A phenylalanine projects from a helix near the C-terminus of the target, beside a patch of aliphatic side chains and the open edge of a β-sheet. The target is a LysR family substrate-binding domain-containing protein from Paraburkholderia, of which the sequence below may be a single domain. Every structure and outcome described here is computed, and no binding has been measured.

Target sequence: MSPLFPRLIHAYRTQRPKVNISLLELSSSLQIEAIEQRELDVGLLRLPDNAPRTELVFTPLMEEPLLVAMHAGHRLAKATSIKIKDLRGDPFIAYPRAAGVAVSQQILALCAKRGFEPQVVQEAQQASTLIGLTATGLGIALVPATLQTIAVPGVVFRMLDETDTTTTLYIAHRYGDANARAMQFAELALGLR

Starting minibinder, 63 residues: MTLREVMDELLRELFPNAIILVWDDDDDDDDDDEARAAFKDRRGRFYLAYMEGNNLTIYFTTN

The binder's fourth strand pairs with the target's sheet edge, from N20 to L26. Its third strand covers the patch around target L44, its first two strands face the phenylalanine, F185, and its helix lies against target Y12 and R16. Each mutant is compared with the current lead, initially this design.

## Mutant L21F/F46E

Binder L21, on the first strand, has no steady target contact, while F46, on the third, rests against target L44, L61, M62 and L169. The swaps give a large predicted loss, with no reliable placement of the binder. A carboxylate in this nonpolar patch is the likely cause, although neither swap is tested alone.

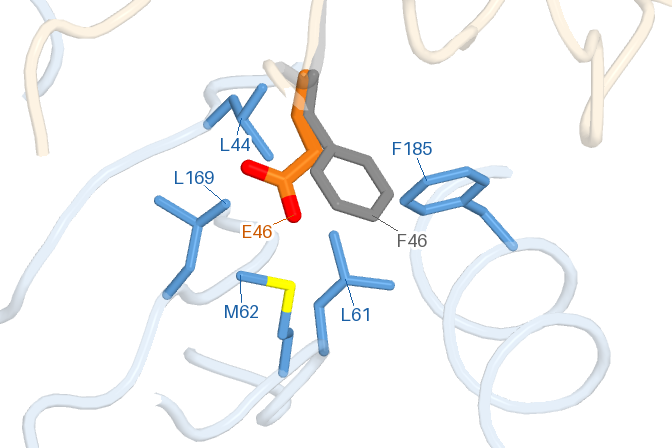
F46E, overlaid on the lead's pose, with the old side chain gray, the new one orange and target L44, L61, M62 and L169 blue. The close-ups each come from a single predicted structure, whose polar contacts are dashed; the text counts only contacts that most of the models share.

## Mutant A38R

Binder A38, on the second strand, touches target F185. Arginine is computed to be strongly unfavorable. No well-defined complex emerges, probably because a long, charged side chain is hard to accommodate against the nonpolar face of the target helix.

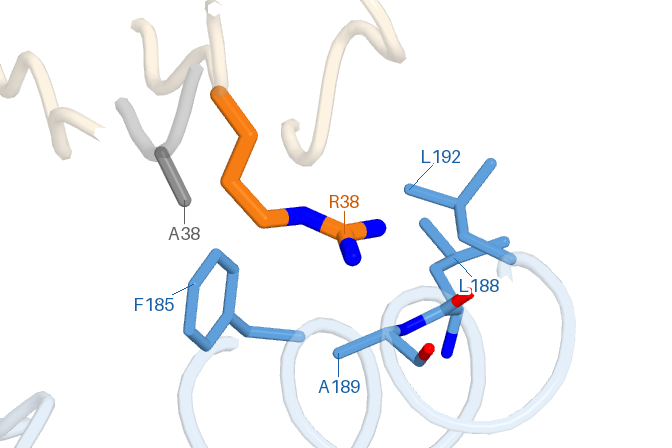
A38R with target F185, L188, A189 and L192.

## Mutant F46I/F60Y

Binder F46 occupies the aliphatic patch, and F60, on the pairing strand, lies across target L23, L24 and E25. The modelled interface improves greatly, and this mutant becomes the current lead. I46 keeps target L44, M62 and L169 but not L61, while Y60 preserves its predecessor's contacts. Binder R45 gains a hydrogen bond to target T149 and binder Y47 reaches target L23, though A38 leaves target F185. The sheet may seat better, but the contributions of the two swaps cannot be separated.

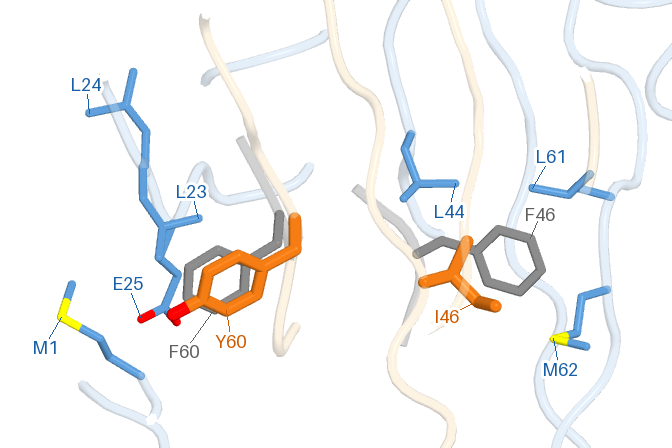
F46I/F60Y with target L23, L24, E25, L44, L61 and M62.

## Mutant Y59W

On the pairing strand, binder Y59 contacts target L24, L26 and L40 and hydrogen-bonds to the backbone of target V42. The predicted effect of tryptophan is positive, and the swap is carried forward. W59 retains the leucine contacts and bonds to target Q31 instead. The larger indole plausibly covers the leucines more fully while offering its NH to the glutamine.

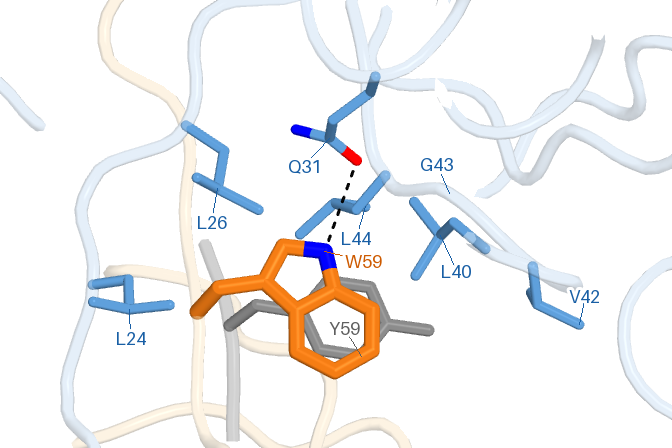
Y59W among target L24, L26, Q31, L40 and V42.

## Mutant V22A

Binder V22, on the first strand, leans on target F185 and L188. Alanine is computed to be about neutral, so the lead keeps valine. A22 touches the same residues, and binder A38 regains target F185, suggesting that the surfaces can settle around a smaller side chain.

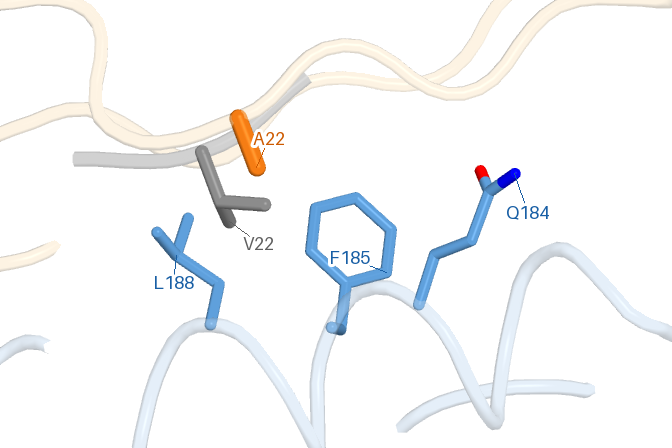
V22A beside target Q184, F185 and L188.

## Mutant R43D/R45W

Binder R43, in a loop, touches target T149 and hydrogen-bonds to its backbone; R45, on the third strand, also bonds to T149. The prediction is essentially unchanged, and neither swap is kept. D43 loses the backbone bond, whereas W45 bonds to T149 and spreads over target T146, L147 and I150. The added packing may offset the lost bond, or both may matter little.

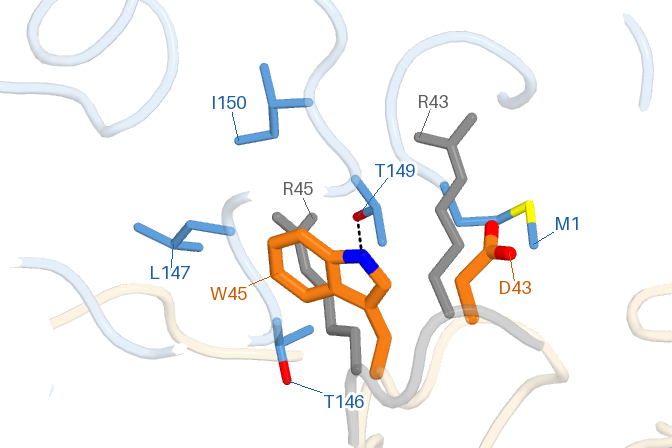
R43D/R45W with target T146, L147, T149 and I150.

## Mutant Y60H

Binder Y60 covers target L23, L24 and E25 while its backbone pairs with the sheet edge. With histidine, the modelled interface deteriorates. The pairing survives, but H60 packs only against E25, and binder T62 loses its hydrogen bond to target E25 and its contact with target A127. A smaller, more polar ring seems a poorer cover for the leucines.

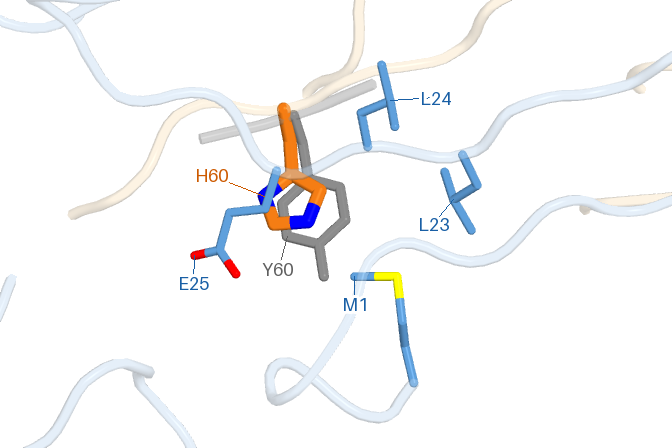
Y60H against target L23, L24 and E25.

## Mutant D24S/A38L/M51L

Binder D24, in a loop, grazes target R181 and F185; A38 has no steady contact in the current lead; and M51, on the third strand, brushes target V19. Together the swaps bring a predicted gain, and all three enter the lead. L38 rests on target L61 and F185, while S24 and L51 remain marginal. Leucine filling a nonpolar gap is the most visible explanation, though no mutant isolates it.

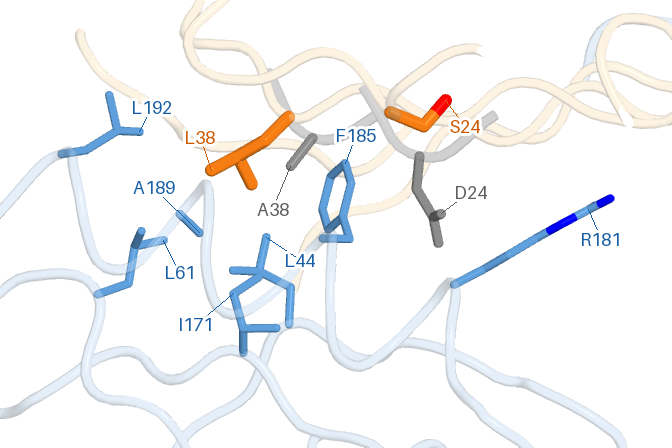
D24S and A38L with target L44, L61, R181 and F185.

## Mutant A37Y/I58V

Binder A37, on the second strand, only skims target F185, while I58 pairs with target S22 and L24 and packs against L23. The predicted effect is strongly negative. Y37 remains marginal, and V58 keeps the old contacts and adds target F5, but the binder shifts. Its helix takes up different contacts, losing the salt bridge from binder E9 to target R16. The shift may account for the loss, although the local contacts do not show which swap causes it.

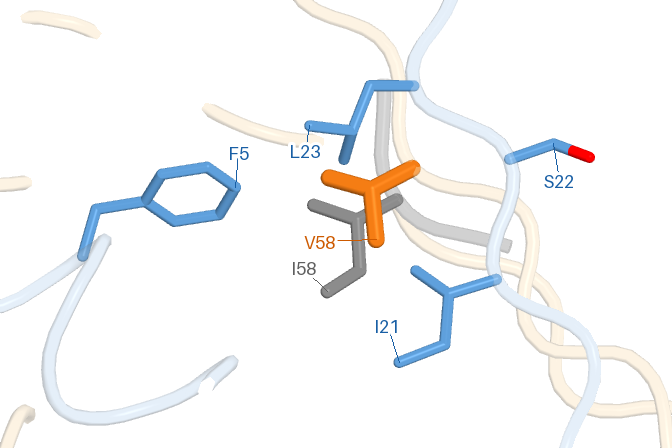
I58V with target F5, I21, S22 and L23.

## Mutant F15H/A37K/L38N

Binder F15, in a loop, lightly touches target Y12, A37 skims target F185, and L38 sits against target L61 and F185. The modelled interface deteriorates sharply, leaving the binder's position uncertain. An amide in place of leucine would suit that nonpolar site poorly, in keeping with A38R, but the other polar swaps could also disturb the fold or interface.

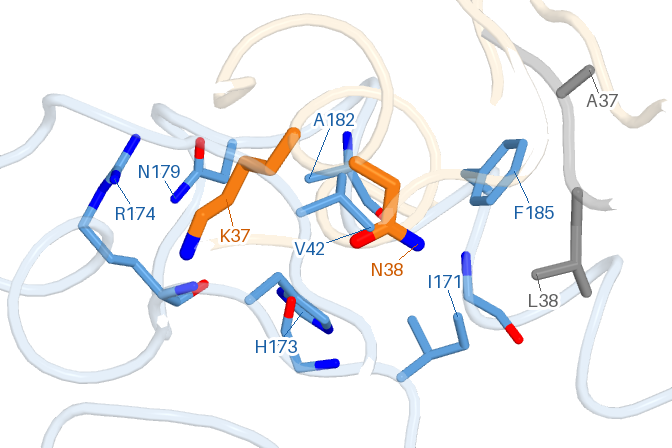
A37K and L38N, overlaid on the lead's pose, near target V42, I171, A182 and F185.

## Mutant L51Y

Binder L51 makes only glancing contact with target V19. Tyrosine brings neither a predicted gain nor a loss, and leucine stays. Y51 packs against V19 as binder L10 loses that contact, so one nonpolar partner appears to replace another.

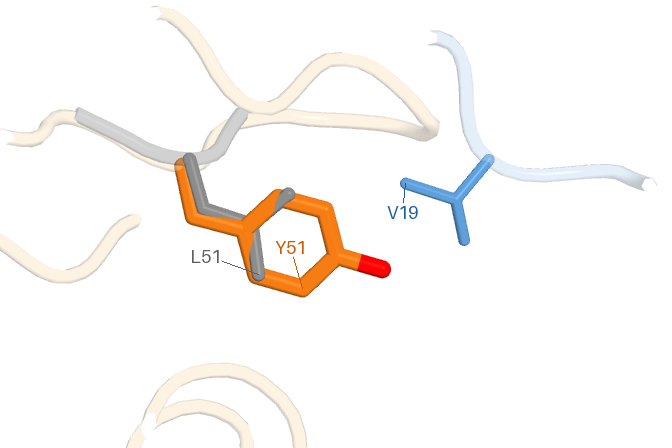
L51Y beside target V19.

## Mutant L51D

The same binder leucine, at the margin of target V19, becomes aspartate. The swap is computed to be highly unfavorable. D51 forms a salt bridge with target R16, but binder E9 loses its own. Despite new contacts elsewhere, binder L10 also leaves target V19, and binder L14 leaves target I21. The aspartate probably competes for the arginine and unsettles the binder helix, so a new salt bridge need not be a net benefit.

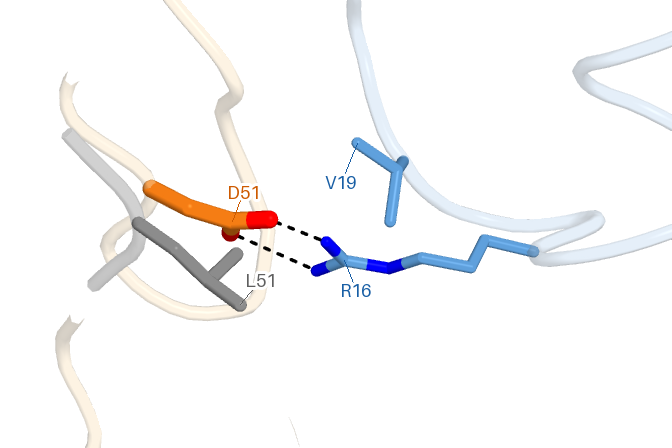
L51D with target R16 and V19.

## Mutant R36Q/G44T

Binder R36, on the second strand, lies along target V42 and F185, and G44, on the third, just reaches target T146. A large predicted loss follows, with no dependable arrangement of the complex. Glutamine may lack the arginine's reach, or threonine may not fit where glycine does; there are no reliable contacts to decide between these readings.

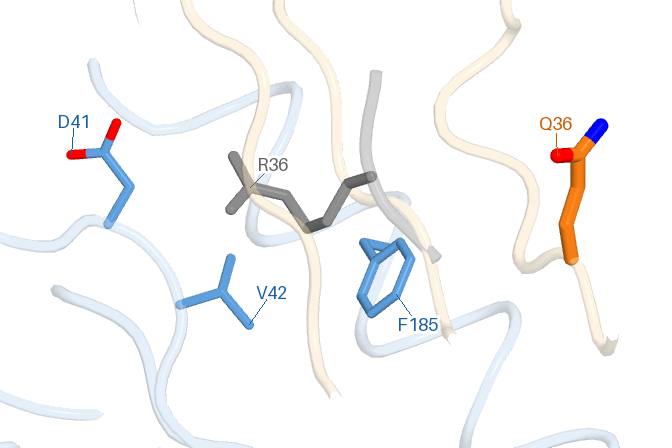
R36Q, overlaid on the lead's pose, with target D41, V42 and F185.

## Mutant R45M

Binder R45 hydrogen-bonds to target T149. With methionine the modelled interface fares about the same, and the lead is unchanged. M45 trades that bond for packing on target T146. Binder T61 and T62 gain hydrogen bonds to target R46 and Y95, respectively, while binder V6 and Y60 lose some packing. As with R43D/R45W, the position appears tolerant of nonpolar side chains.

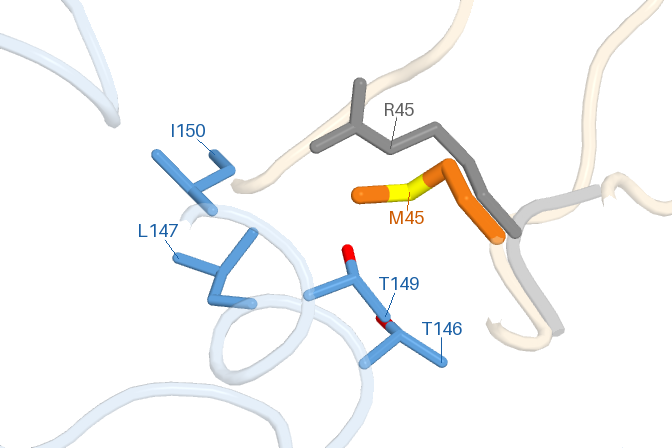
R45M with target T146, L147, T149 and I150.

## Mutant D33E/R45F/L48Y

Binder D33, in the acidic loop, forms a salt bridge with target R181, R45 bonds to target T149, and third-strand L48 contacts target V42, G43, L44 and F185. The combination is computed to be unfavorable. E33 has no steady partner, F45 exchanges the hydrogen bond for packing on target T146 and L147, and Y48 loses G43 and L44. Given the tolerance at position 45, the lost bridge or a poorly fitting tyrosine is the likelier cause.

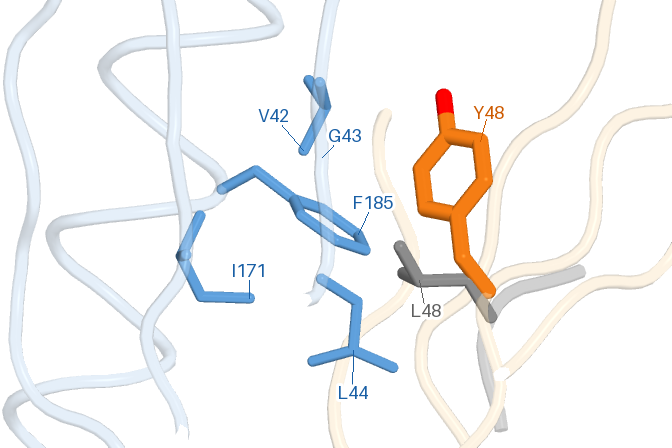
L48Y among target V42, G43, L44 and F185.

## Mutant W59R

Binder W59 covers target L24, L26 and L40 and bonds to Q31. Arginine produces a large predicted loss. R59 gives up both L24 and the hydrogen bond, and binder D33 loses its bridge to target R181. A flexible, charged chain is presumably a poor substitute for a broad ring among leucines.

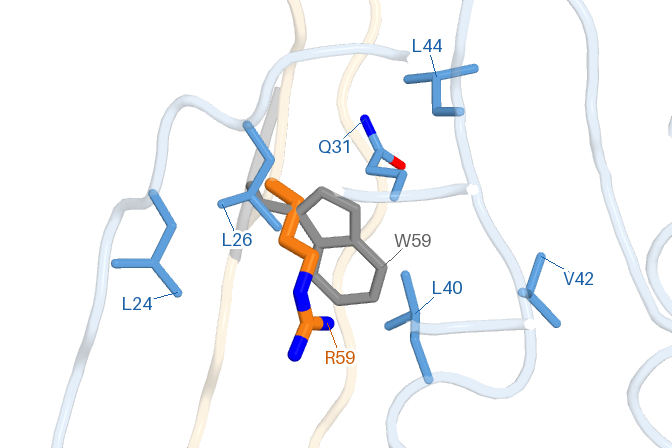
W59R among target L24, L26, Q31 and L40.

## Mutant V22F/W59Y

In the current lead, binder V22 touches target F185, L188, A189 and L192, while W59 spans the target's leucine cluster and Q31. The predicted effect is negative. F22 gains target Q184 but loses A189 and L192, and Y59 returns to bonding with the backbone of target V42. Binder R36 gains a bridge to target D41 but approaches the like-charged target R181, which loses binder D33. Reversing the favorable Y59W swap could suffice to explain the outcome, leaving the effect of F22 uncertain.

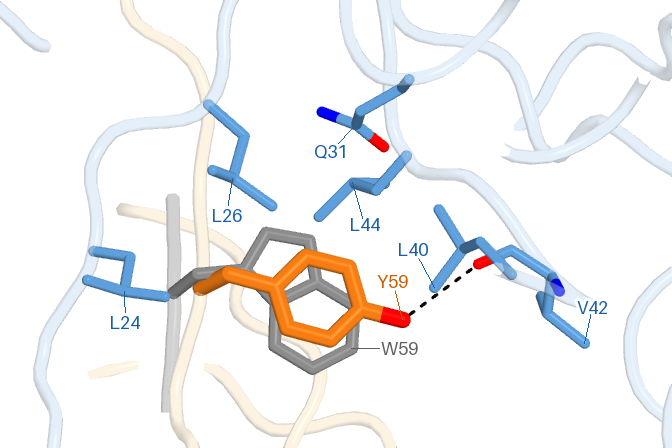
W59Y with target L24, L26, Q31, L40 and V42.

## The resulting design

The best design is the lead established by D24S/A38L/M51L, which also carries F46I/Y59W/F60Y. It shows a large predicted gain over the start, and its interface is modelled with confidence.

Final sequence: MTLREVMDELLRELFPNAIILVWSDDDDDDDDDEARALFKDRRGRIYLAYLEGNNLTIWYTTN

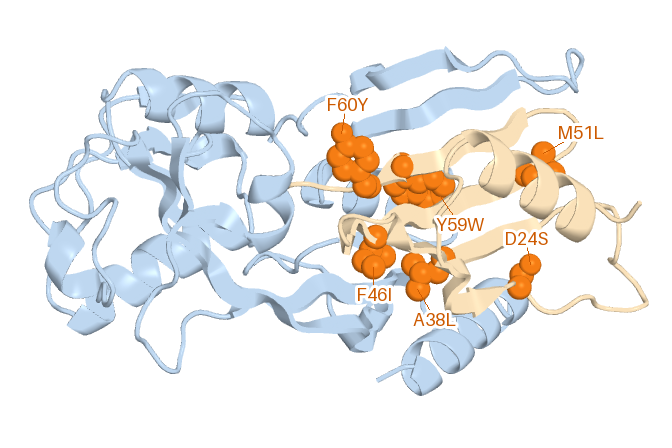
The final complex, with the target pale blue, the binder pale orange and side chains that differ from the start as orange spheres.

The predictions favor a binder that extends the target's sheet along N20 to L26 and covers the neighboring leucines with aromatic rings. Tryptophan is preferred at binder position 59, where it also bonds to target Q31, and tyrosine outperforms histidine at 60. Over the patch formed by target L44, L61, M62 and F185, the best model uses branched aliphatic side chains, binder L38, I46 and L48, although the evidence for each comes from combined swaps. Its salt bridges lie at the rim, where binder E9 meets target R16 and binder D30, D33 and E34 meet target R181.

There is predicted latitude for alanine at binder position 22, methionine at 45 and tyrosine at 51. The models argue against arginine at 38 or 59, probably against an acid at 46, and against an acid at 51 that can compete with binder E9. Binder R36, A37, G44 and I58 merit caution, since paired swaps there give large predicted losses. Overall, the predictions favor a closely fitted nonpolar center, with charged groups kept to the edge and given partners of their own.